# Fitting a nanobody to fungal cofilin

The target is cofilin, an actin-binding protein, from Basidiomycota: MYRLDRKSKYIIYAISDDSKEIVVEKVSEAQSYDDFLEDLPSGSCRYAVYDFEYCAEETEGKRNKLCFFTWSPDDAKIKNKMVYAASKRALREALVGIALEIQGTDASEVAYQTVLEKALKR

The starting binder is a nanobody (VHH): EVQLVESGGGLVQPGGSLRLSCAASGGNMLWSENGWFRQAPGKEREFVAAIYGGKRMNAYADSVKGRFTISADNSKNTAYLQMNSLKPEDTAVYYCAKNHSERDVDWGQGTLVTVSS

Predicted structure:
């Protein structure tokens, strides 16, 4: 199972067309959160791991939290949603160091400010 | 807490039929995806069928289309899988699954279906 290394910022996972395995769809070094959001498709589910960088206060250094995303857009087909929901635990248990779990069905639930607020509360 | 109890599995000859039931307690079928997965010996669990609680949407694995029918009765909080024209390849433990708002899936304990002459 692929994990983030020093060169990558995020990984996008998909379930194979035959629904039998979770595969890495993309590994990206792009630093912009907007680039990550562009990789979450409409109409189709994904998982992701994102190395979320933030500052708690102006005078503090930057912090990072590994975020695990379950992207399940409302317009995805029922089989796609059900298969991703059923497979989530297997992937999540293989990932080490996850500090936040984010479930998104629309853009507002995965928006930068939404994730930032969750990162700051913890 | 949601508990799912499957029933209706058993031994049946090829070409036969079975109806599986999944009774849910502590939850509500109306606003969640409900479905069936199966696992044959030595194989990974696979999707069989799903229905959204209001019966607006359903889906089937290609291997069971035309032979299996999923339904739900929300007044009884129960989902059903009618399995017709059964084949030896349908032999598996069948698991009921309930997914609410893309959270973790609740699973039943499984019911064994054996298709053998």
């Amino acid at each position: 199972m692929y994990r983030l290394d020093r060169k990558s910022k995020y990984i996008i996972y998909a379930i194979s067309d035959d629904s039998k395995e979770i595969v890495v769809e993309k590994v990206s070094e792009a630093q912009s959160y907007d680039d990550f959001l562009e990789d979450l498709p409409s109409g189709s589910c994904r998982y992701a791991v994102y190395d979320f960088e933030y500052c708690a206060e102006e005078t503090e250094g930057k912090r990072n939290k590994l975020c695990f995303f379950t992207w399940s857009p409302d317009d995805a087909k029922i089989k796609n949603k059900m298969v991703y929901a059923a497979s989530k635990r297997a992937l999540r248990e293989a990932l080490v160091g996850i500090a936040l779990e984010i479930q998104g069905t629309d853009a507002s639930e995965v928006a930068y400010q939404t994730v930032l607020e969750k990162a700051l509360k913890r | 807490e949601v508990q799912l109890v499957e029933s209706g599995g058993g031994l049946v000859q090829p070409g036969g039929s079975l109806r599986l039931s999944c009774a849910a307690s502590g939850g509500n079928m109306l606003w969640s995806e409900n479905g069936w997965f199966r696992q044959a010996p030595g194989k990974e669990r696979e999707f069989v069928a799903a229905i959204y609680g209001g019966k607006r949407m359903n889906a089937y694995a290609d291997s069971v289309k035309g032979r299996f029918t999923i339904s739900a009765d929300n007044s009884k909080n129960t989902a059903y899988l009618q399995m017709n024209s059964l084949k030896p390849e349908d032999t598996a433990v069948y698991y009921c699954a309930k997914n609410h708002s893309e959270r973790d899936v609740d699973w039943g304990q499984g019911t064994l279906v054996t298709v053998s002459s």

The site centers on a helical stretch of cofilin, where nonpolar I78, M82, V83, A85 and A86 lie among K79, K81 and K88, with strands and loops alongside. The nanobody covers it with framework residues F37, F47 and W107 and parts of its three binding loops, the CDRs.

All structures and changes in binding described here are predictions, not measurements. Numbering runs sequentially along each chain rather than by an antibody scheme. Target residues are introduced by "cofilin", and all others belong to the binder. Each variant is built on the current lead, the best design so far.

## The loops around the cofilin helix

In the starting design, CDR2's A50 rests on cofilin I78 and M82, Y52 and CDR3's A97 graze that patch, and D104 forms a salt bridge with cofilin K88. Is A50→P/Y52→F/A97→N/D104→N likely to hurt the interaction?

Yes, it likely hurts a great deal, and no reliable bound arrangement emerges. Proline may distort the backbone, and asparagine lacks the salt bridge's charge, but the swaps cannot be judged separately.

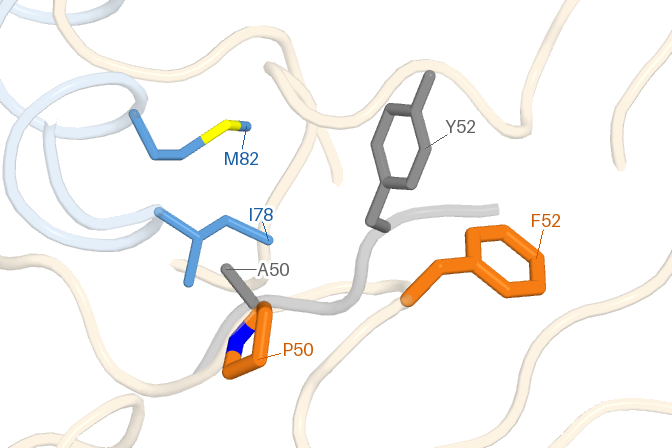
A50→P/Y52→F near cofilin I78 and M82, with old side chains gray, new ones orange and target residues blue. Only one of the repeated predictions is pictured each time, with dashes for its possible hydrogen bonds; the discussion ignores those that don't recur across predictions.

In CDR1, E33 contacts cofilin I78 and N34 brushes cofilin M82. In CDR3, E102 meets cofilin S72 and R103 just reaches cofilin Q103. Does E33→L/N34→M/E102→Y/R103→L compromise recognition?

No, predicted recognition improves, and this becomes the current lead. L33 spans cofilin I78, K81 and M82, while M34 stays marginal. Y102 lies against cofilin Q103, T105 and E109, hydrogen-bonding to the last, and L103 settles among cofilin Y47, T70, S72, Y84 and A85. Trading charges for more hydrophobic side chains probably buries more surface, though no single swap can claim the gain.

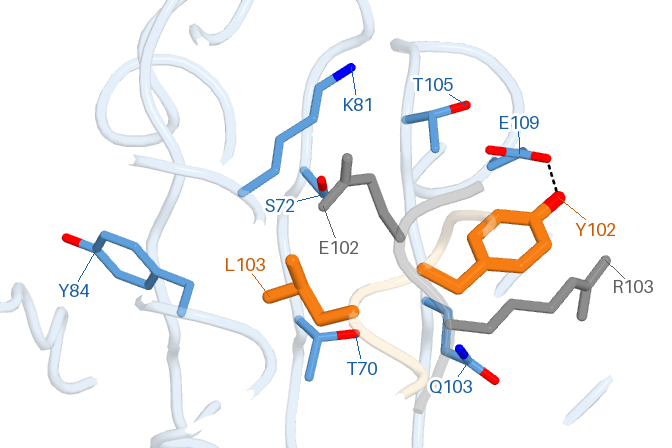
E102→Y/R103→L with cofilin T70, S72, Y84, Q103, T105 and E109.

Is the effect on affinity of D104→Y, which replaces the CDR3 partner of cofilin K88, positive, negative or null?

Strongly negative, by prediction, with no trustworthy placement of the binder. This swap stands alone, so position 104 is responsible. Tyrosine cannot supply the opposite charge to the lysine, and its ring may also be too large.

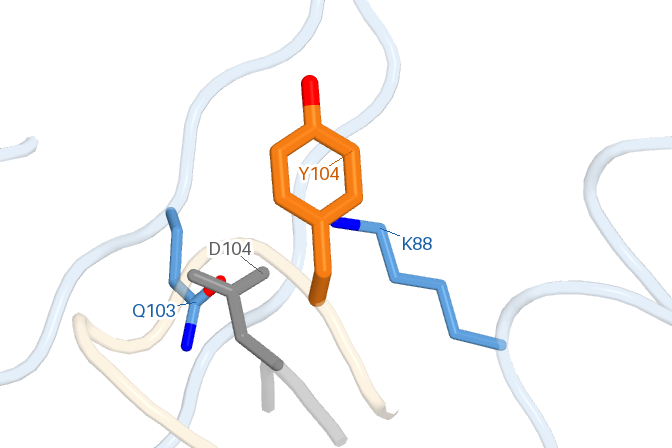
D104→Y beside cofilin K88 and Q103.

In CDR3, N99 lies on cofilin M82 and A85, and Y102 on cofilin Q103, T105 and E109. Does N99→D/Y102→N give the target a stronger partner than the current lead?

No, a roughly equivalent one is predicted, and the lead stays. D99 keeps cofilin A85, and N102 contacts cofilin Q103 with a backbone hydrogen bond. L103 leaves cofilin Y47 and the D104 salt bridge disappears, so the contacts do not readily explain the even result.

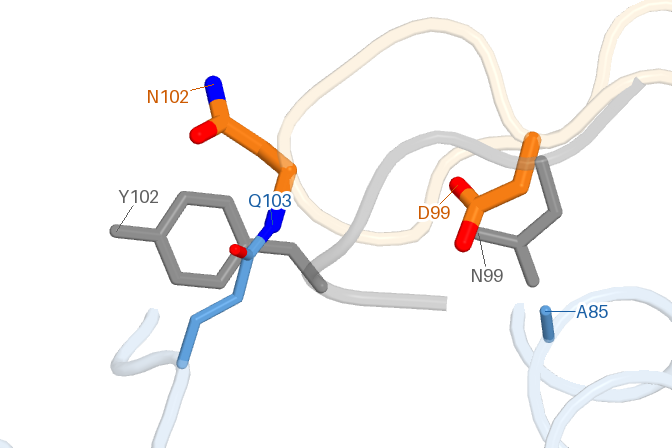
N99→D/Y102→N with cofilin A85 and Q103.

N58 in CDR2 only skims cofilin I78. Does N58→T make this a better binder?

Yes, it is predicted to, and T58 is carried forward. Threonine also only skims cofilin I78, while Y102 gains cofilin G104 and A50 eases off cofilin M82. These shifts explain little, though the branched side chain may help set the shape of CDR2.

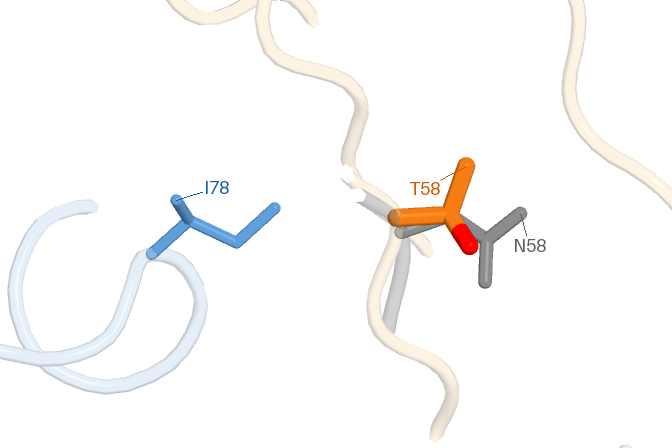
N58→T next to cofilin I78.

## CDR3 and the surface around cofilin K88

T58 and A97 lightly touch cofilin I78 and M82, respectively. Y102 covers cofilin Q103 to T105 and E109, and D104 pairs with cofilin K88. Could you say whether T58→M/A97→M/Y102→S/D104→E is likely to hurt the interaction?

Yes, severe harm is expected, and the binder finds no convincing position. Two methionines add bulk, serine removes a ring and glutamate lengthens the acid. Any of these could contribute.

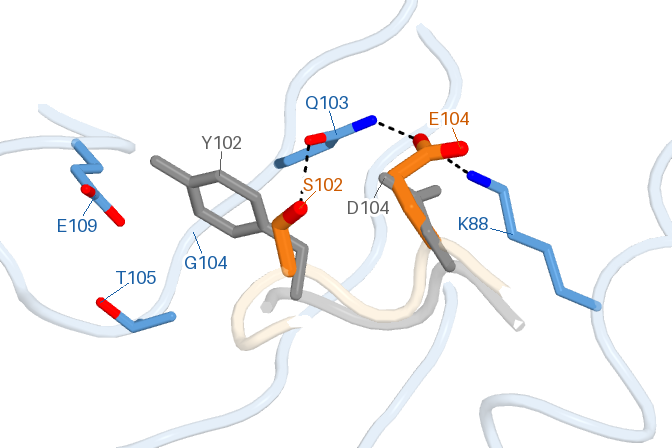
Y102→S/D104→E with cofilin K88, Q103, T105 and E109.

L33 sits against cofilin I78, K81 and M82, and CDR3's V105 against cofilin A85. Does L33→M/V105→G compromise recognition?

Yes, predicted recognition is badly compromised, leaving no dependable structure to inspect. Glycine removes a nonpolar side chain and may loosen CDR3, but the longer, more flexible methionine could share the blame.

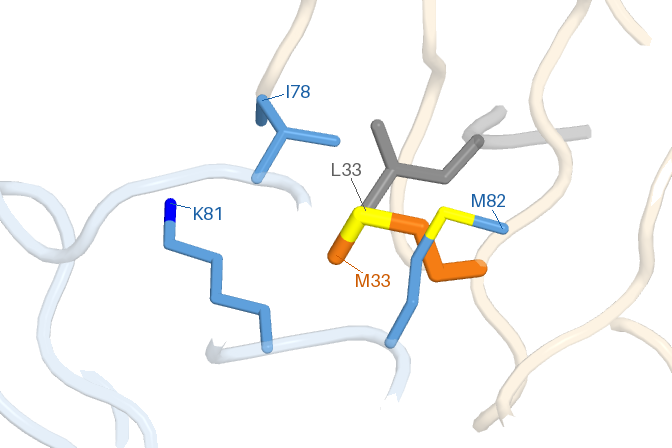
L33→M against cofilin I78, K81 and M82.

Y102 hydrogen-bonds to cofilin E109, and D104 offsets the charge of cofilin K88. Is the effect of Y102→Q/D104→K on affinity positive, negative or null?

Negative, by a wide computed margin. Q102 contacts cofilin S72 and Q103, while K104 hardly reaches cofilin K88. L103 picks up cofilin Q103 but loses cofilin Y47, Y84 and A85. Repulsion between the lysines plausibly displaces this part of the loop.

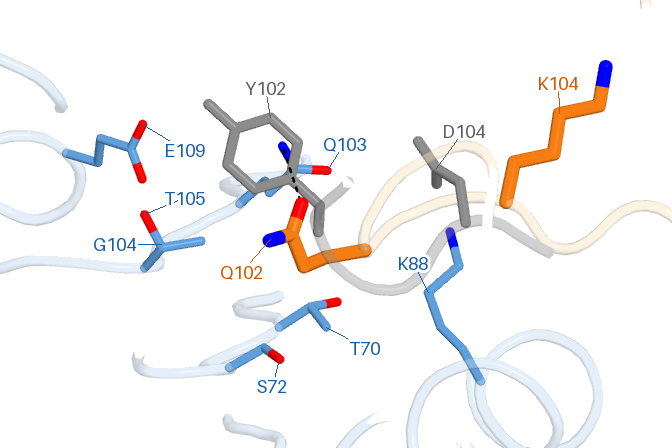
Y102→Q/D104→K near cofilin S72, K88, Q103 and E109.

A50 now just grazes cofilin I78 and M82. Y102 lies along cofilin Q103 to T105 and E109, D104 bridges to cofilin K88, and V105 meets cofilin A85. Does A50→F/Y102→N/D104→Q/V105→I give the target a stronger partner?

No, a far weaker one is predicted, with no settled binding mode. Losing the negative charge and forcing a ring into an alanine's space are both plausible causes.

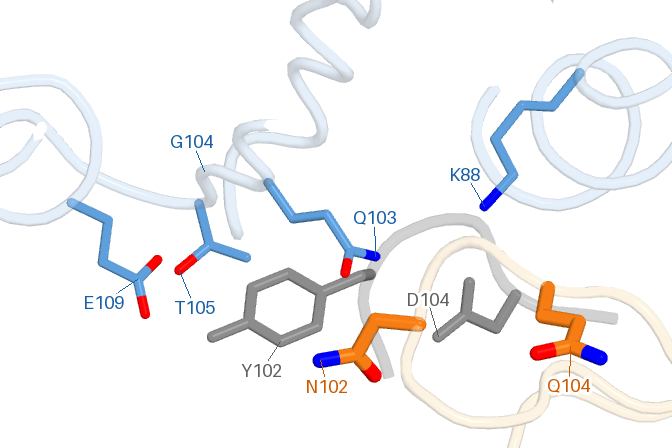
Y102→N/D104→Q with cofilin K88, Q103, T105 and E109.

CDR1's G35 and CDR2's A50 brush cofilin M82, and CDR2's A59 contacts cofilin I78. L103 nestles among cofilin Y47, T70, S72, Y84 and A85, with a backbone hydrogen bond to cofilin K88. Does G35→M/A50→M/A59→W/L103→M make a better binder?

No, a much worse one in the prediction, and its placement is uncertain. Three small residues grow at once near the helix, which suggests crowding, although the swap at 103 may also matter.

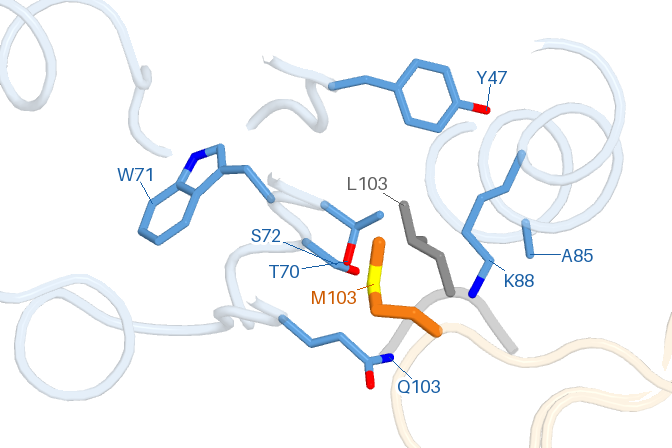
L103→M among cofilin Y47, T70, S72, A85 and K88.

## CDR1, CDR2 and the CDR3 contacts near cofilin Q103

Y52 in CDR2 skims cofilin I78, while Y102 covers cofilin Q103 to T105 and bonds to cofilin E109. Is Y52→N/Y102→N likely to hurt the interaction?

No, the predicted interaction stays about the same, and neither swap is kept. N52 remains peripheral, N102 retains only cofilin Q103, and L103 gains cofilin K81. For all its contacts, Y102 appears replaceable.

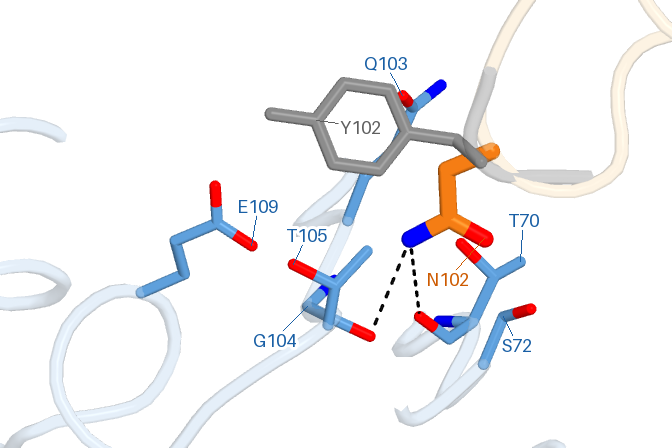
Y102→N beside cofilin Q103, G104, T105 and E109.

CDR1's M29 and CDR3's S101 make no lasting contact with the target. L33 lies on cofilin I78, K81 and M82, and N99 grazes cofilin M82 and A85. Does M29→S/L33→D/N99→D/S101→D compromise recognition?

Yes, modelled recognition suffers greatly, and no credible complex results. D99 is tolerated in an earlier variant, so suspicion falls more on placing D33 against nonpolar side chains, or on adding three acids together.

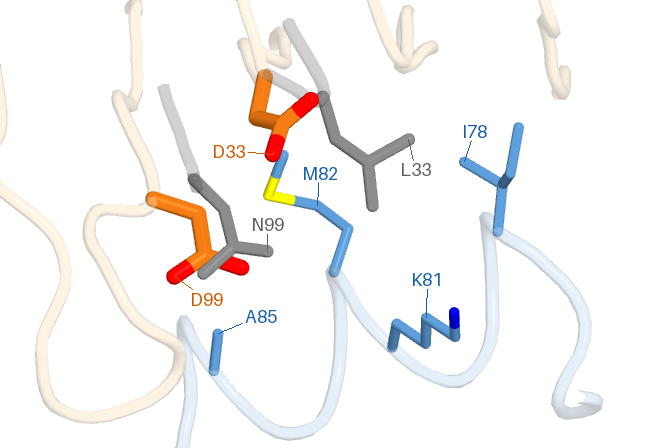
L33→D/N99→D with cofilin I78, K81, M82 and A85.

L30 in CDR1 has no steady partner on the target, whereas Y102 reaches cofilin Q103 to T105 and E109. Is the effect of L30→G/Y102→N on affinity positive, negative or null?

Negative, as computed. G30 likewise has no partner, N102 keeps just cofilin Q103, and L103 loses cofilin Y47. Since N102 appears in two neutral variants, glycine is the likelier cause, perhaps by making CDR1 too flexible.

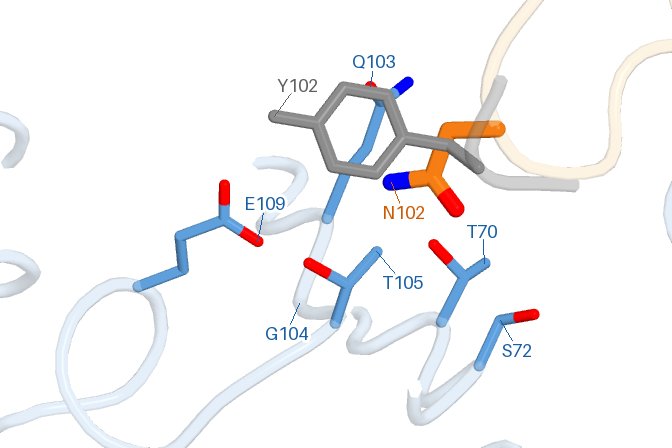
Y102→N near cofilin T70, S72, Q103 and E109.

Y102 stretches from cofilin Q103 to E109, and L103 fills the space among cofilin Y47, T70, S72, Y84 and A85. Could you check whether Y102→L/L103→V gives the target a stronger partner?

No, a much weaker partner is expected. L102 touches only cofilin T105, and V103 only cofilin T70 and Q103, without the backbone hydrogen bond to cofilin K88. Valine is probably too short to stand in for leucine, though it is not tried alone.

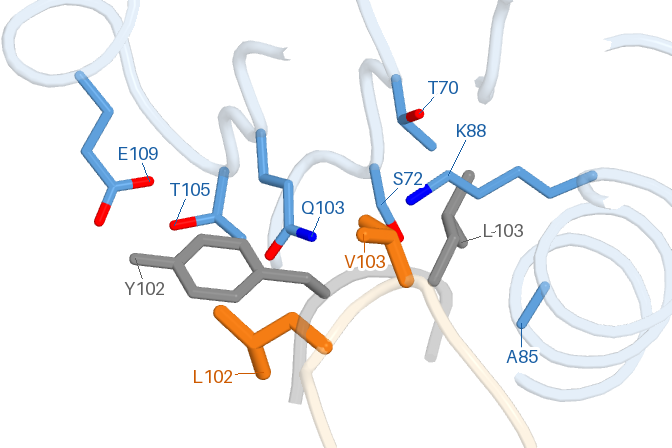
Y102→L/L103→V with cofilin T70, S72, A85, Q103 and T105.

## Cofilin I78, M82 and the rim of the site

L33 contacts cofilin I78, K81 and M82, while A97 scarcely reaches cofilin M82. Does L33→I/A97→V make a better binder?

No, it is predicted to be little different, so the lead stands. I33 keeps the same partners, and both V97 and N99 now rest on cofilin M82. This patch seems to accept a similar aliphatic shape without rewarding the extra contact.

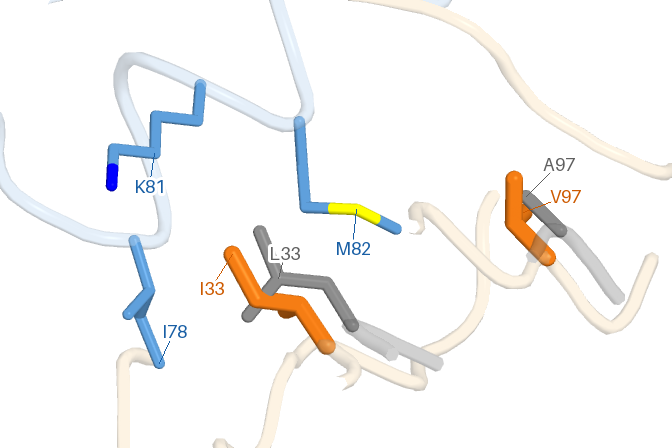
L33→I/A97→V against cofilin I78, K81 and M82.

With L33 on cofilin I78, K81 and M82, and Y102 bonded to cofilin E109, is L33→P/Y102→N likely to hurt the interaction?

Yes, it is expected to. P33 keeps cofilin I78 and M82 but misses cofilin K81, and A59 comes off cofilin I78. N102 touches cofilin Q103 and hydrogen-bonds to cofilin T70. Given the earlier tolerance of N102, proline's short reach and constrained backbone are the likelier problem.

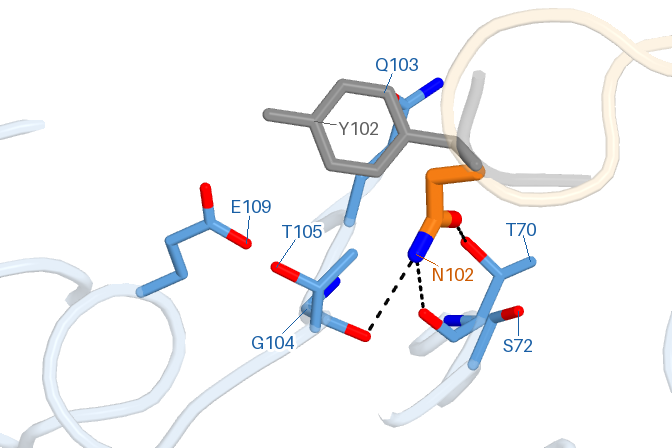
Y102→N with cofilin T70, Q103 and E109.

In CDR2, Y52 grazes cofilin I78 and M57 leans on it. Does Y52→N/M57→G compromise recognition?

No, computed recognition improves, and both swaps enter the current lead. N52 and G57 only brush cofilin I78, but A50 regains cofilin M82, and N99 meets cofilin A85 and hydrogen-bonds to the backbone of cofilin K81. Meanwhile Y102 gives up cofilin G104, and L103 cofilin Y47 and T70. A slimmer CDR2 may let the binder sit better on the helix.

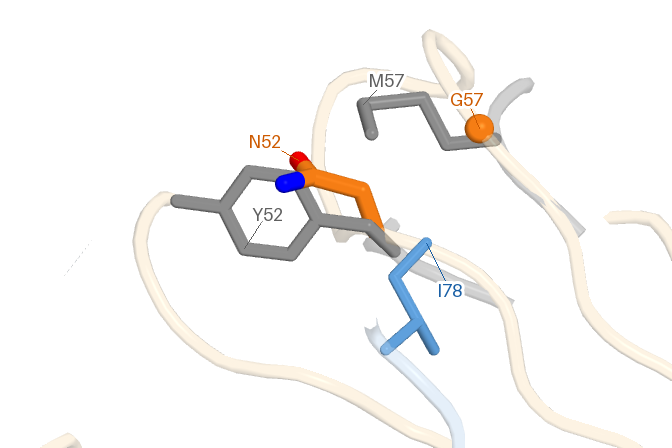
Y52→N/M57→G beside cofilin I78.

CDR1's S32 has no stable target contact, and L33 covers cofilin I78, K81 and M82. S101 skims cofilin S72 and T105, and Y102 hydrogen-bonds to cofilin Q103 and E109. Is the effect of S32→Y/L33→P/S101→D/Y102→N on affinity positive, negative or null?

Negative, according to the prediction. Y32 and D101 make little or no contact, and P33 again misses cofilin K81. N102 shifts to cofilin S72, D74 and K81, while N99 loses its hold on cofilin K81 and A85. Proline is again a suspect, though never isolated.

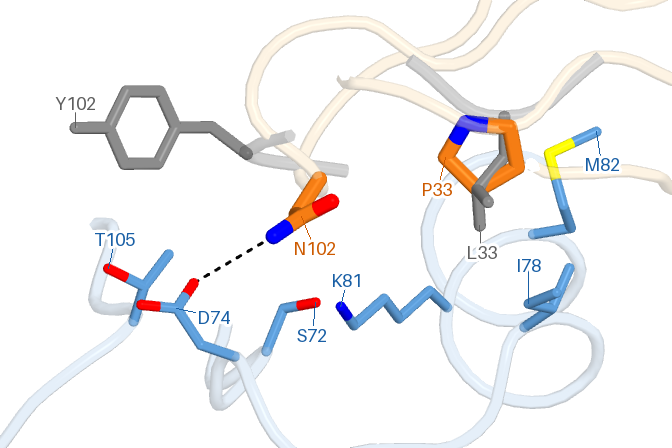
L33→P/Y102→N with cofilin S72, D74, I78, K81 and M82.

S32 lacks a steady partner, while D104 pairs with cofilin K88 and hydrogen-bonds to cofilin Q103. Does S32→P/D104→E give the target a stronger partner?

No, a weaker one is predicted. P32 also lacks a partner. E104 preserves the salt bridge, but the hydrogen bonds from positions 102 and 104 to cofilin Q103 vanish, as does that from N99 to cofilin K81. The longer acid may shift CDR3, or proline may reshape CDR1.

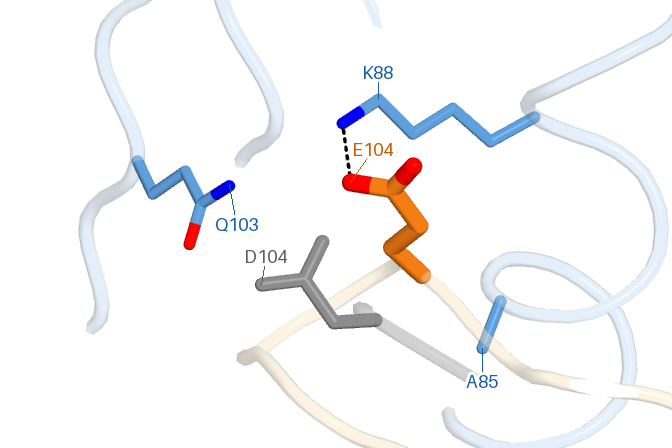
D104→E near cofilin A85, K88 and Q103.

## The interface as a whole

The best design carries E33→L/N34→M/Y52→N/M57→G/N58→T/E102→Y/R103→L. It is predicted to bind far better than the start, and its interface is modelled with confidence.

Its sequence is: EVQLVESGGGLVQPGGSLRLSCAASGGNMLWSLMGWFRQAPGKEREFVAAINGGKRGTAYADSVKGRFTISADNSKNTAYLQMNSLKPEDTAVYYCAKNHSYLDVDWGQGTLVTVSS

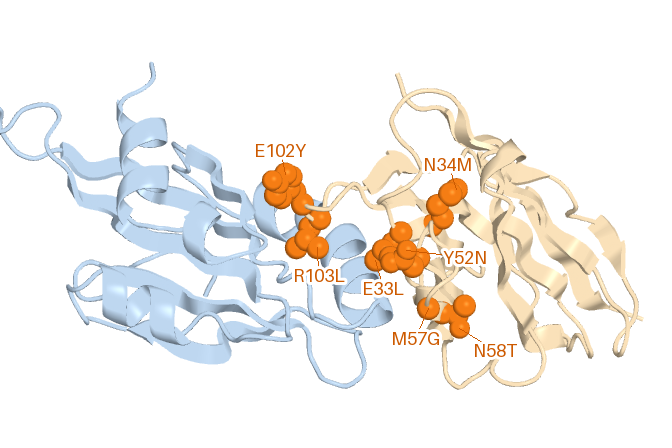
The final complex, with cofilin pale blue, the nanobody pale orange and side chains that differ from the start as orange spheres.

The predictions favor a nonpolar cover for the helix from cofilin I78 to A86. The aromatic F37, F47 and W107, never varied here, supply much of it, joined by V105 and by leucine or isoleucine at 33. Nearby, they favor a compact CDR2, with A50, N52, G57, T58 and A59.

In CDR3 they favor leucine at 103, long enough to reach cofilin Y84 and A85, and aspartate at 104, facing cofilin K88. Every variant replacing either fares worse, although only D104→Y is tried alone and one neutral variant keeps D104 without its salt bridge. N99 and Y102 add hydrogen bonds but seem more forgiving, with asparagine able to stand in at 102.

The predictions weigh against a neutral or positive residue at 104, and even glutamate is doubtful there. On the less certain evidence of combined swaps, they also discourage a shorter side chain at 103, an acid or proline at 33, bulk at 35, 50 and 59, and glycine at 30 or 105.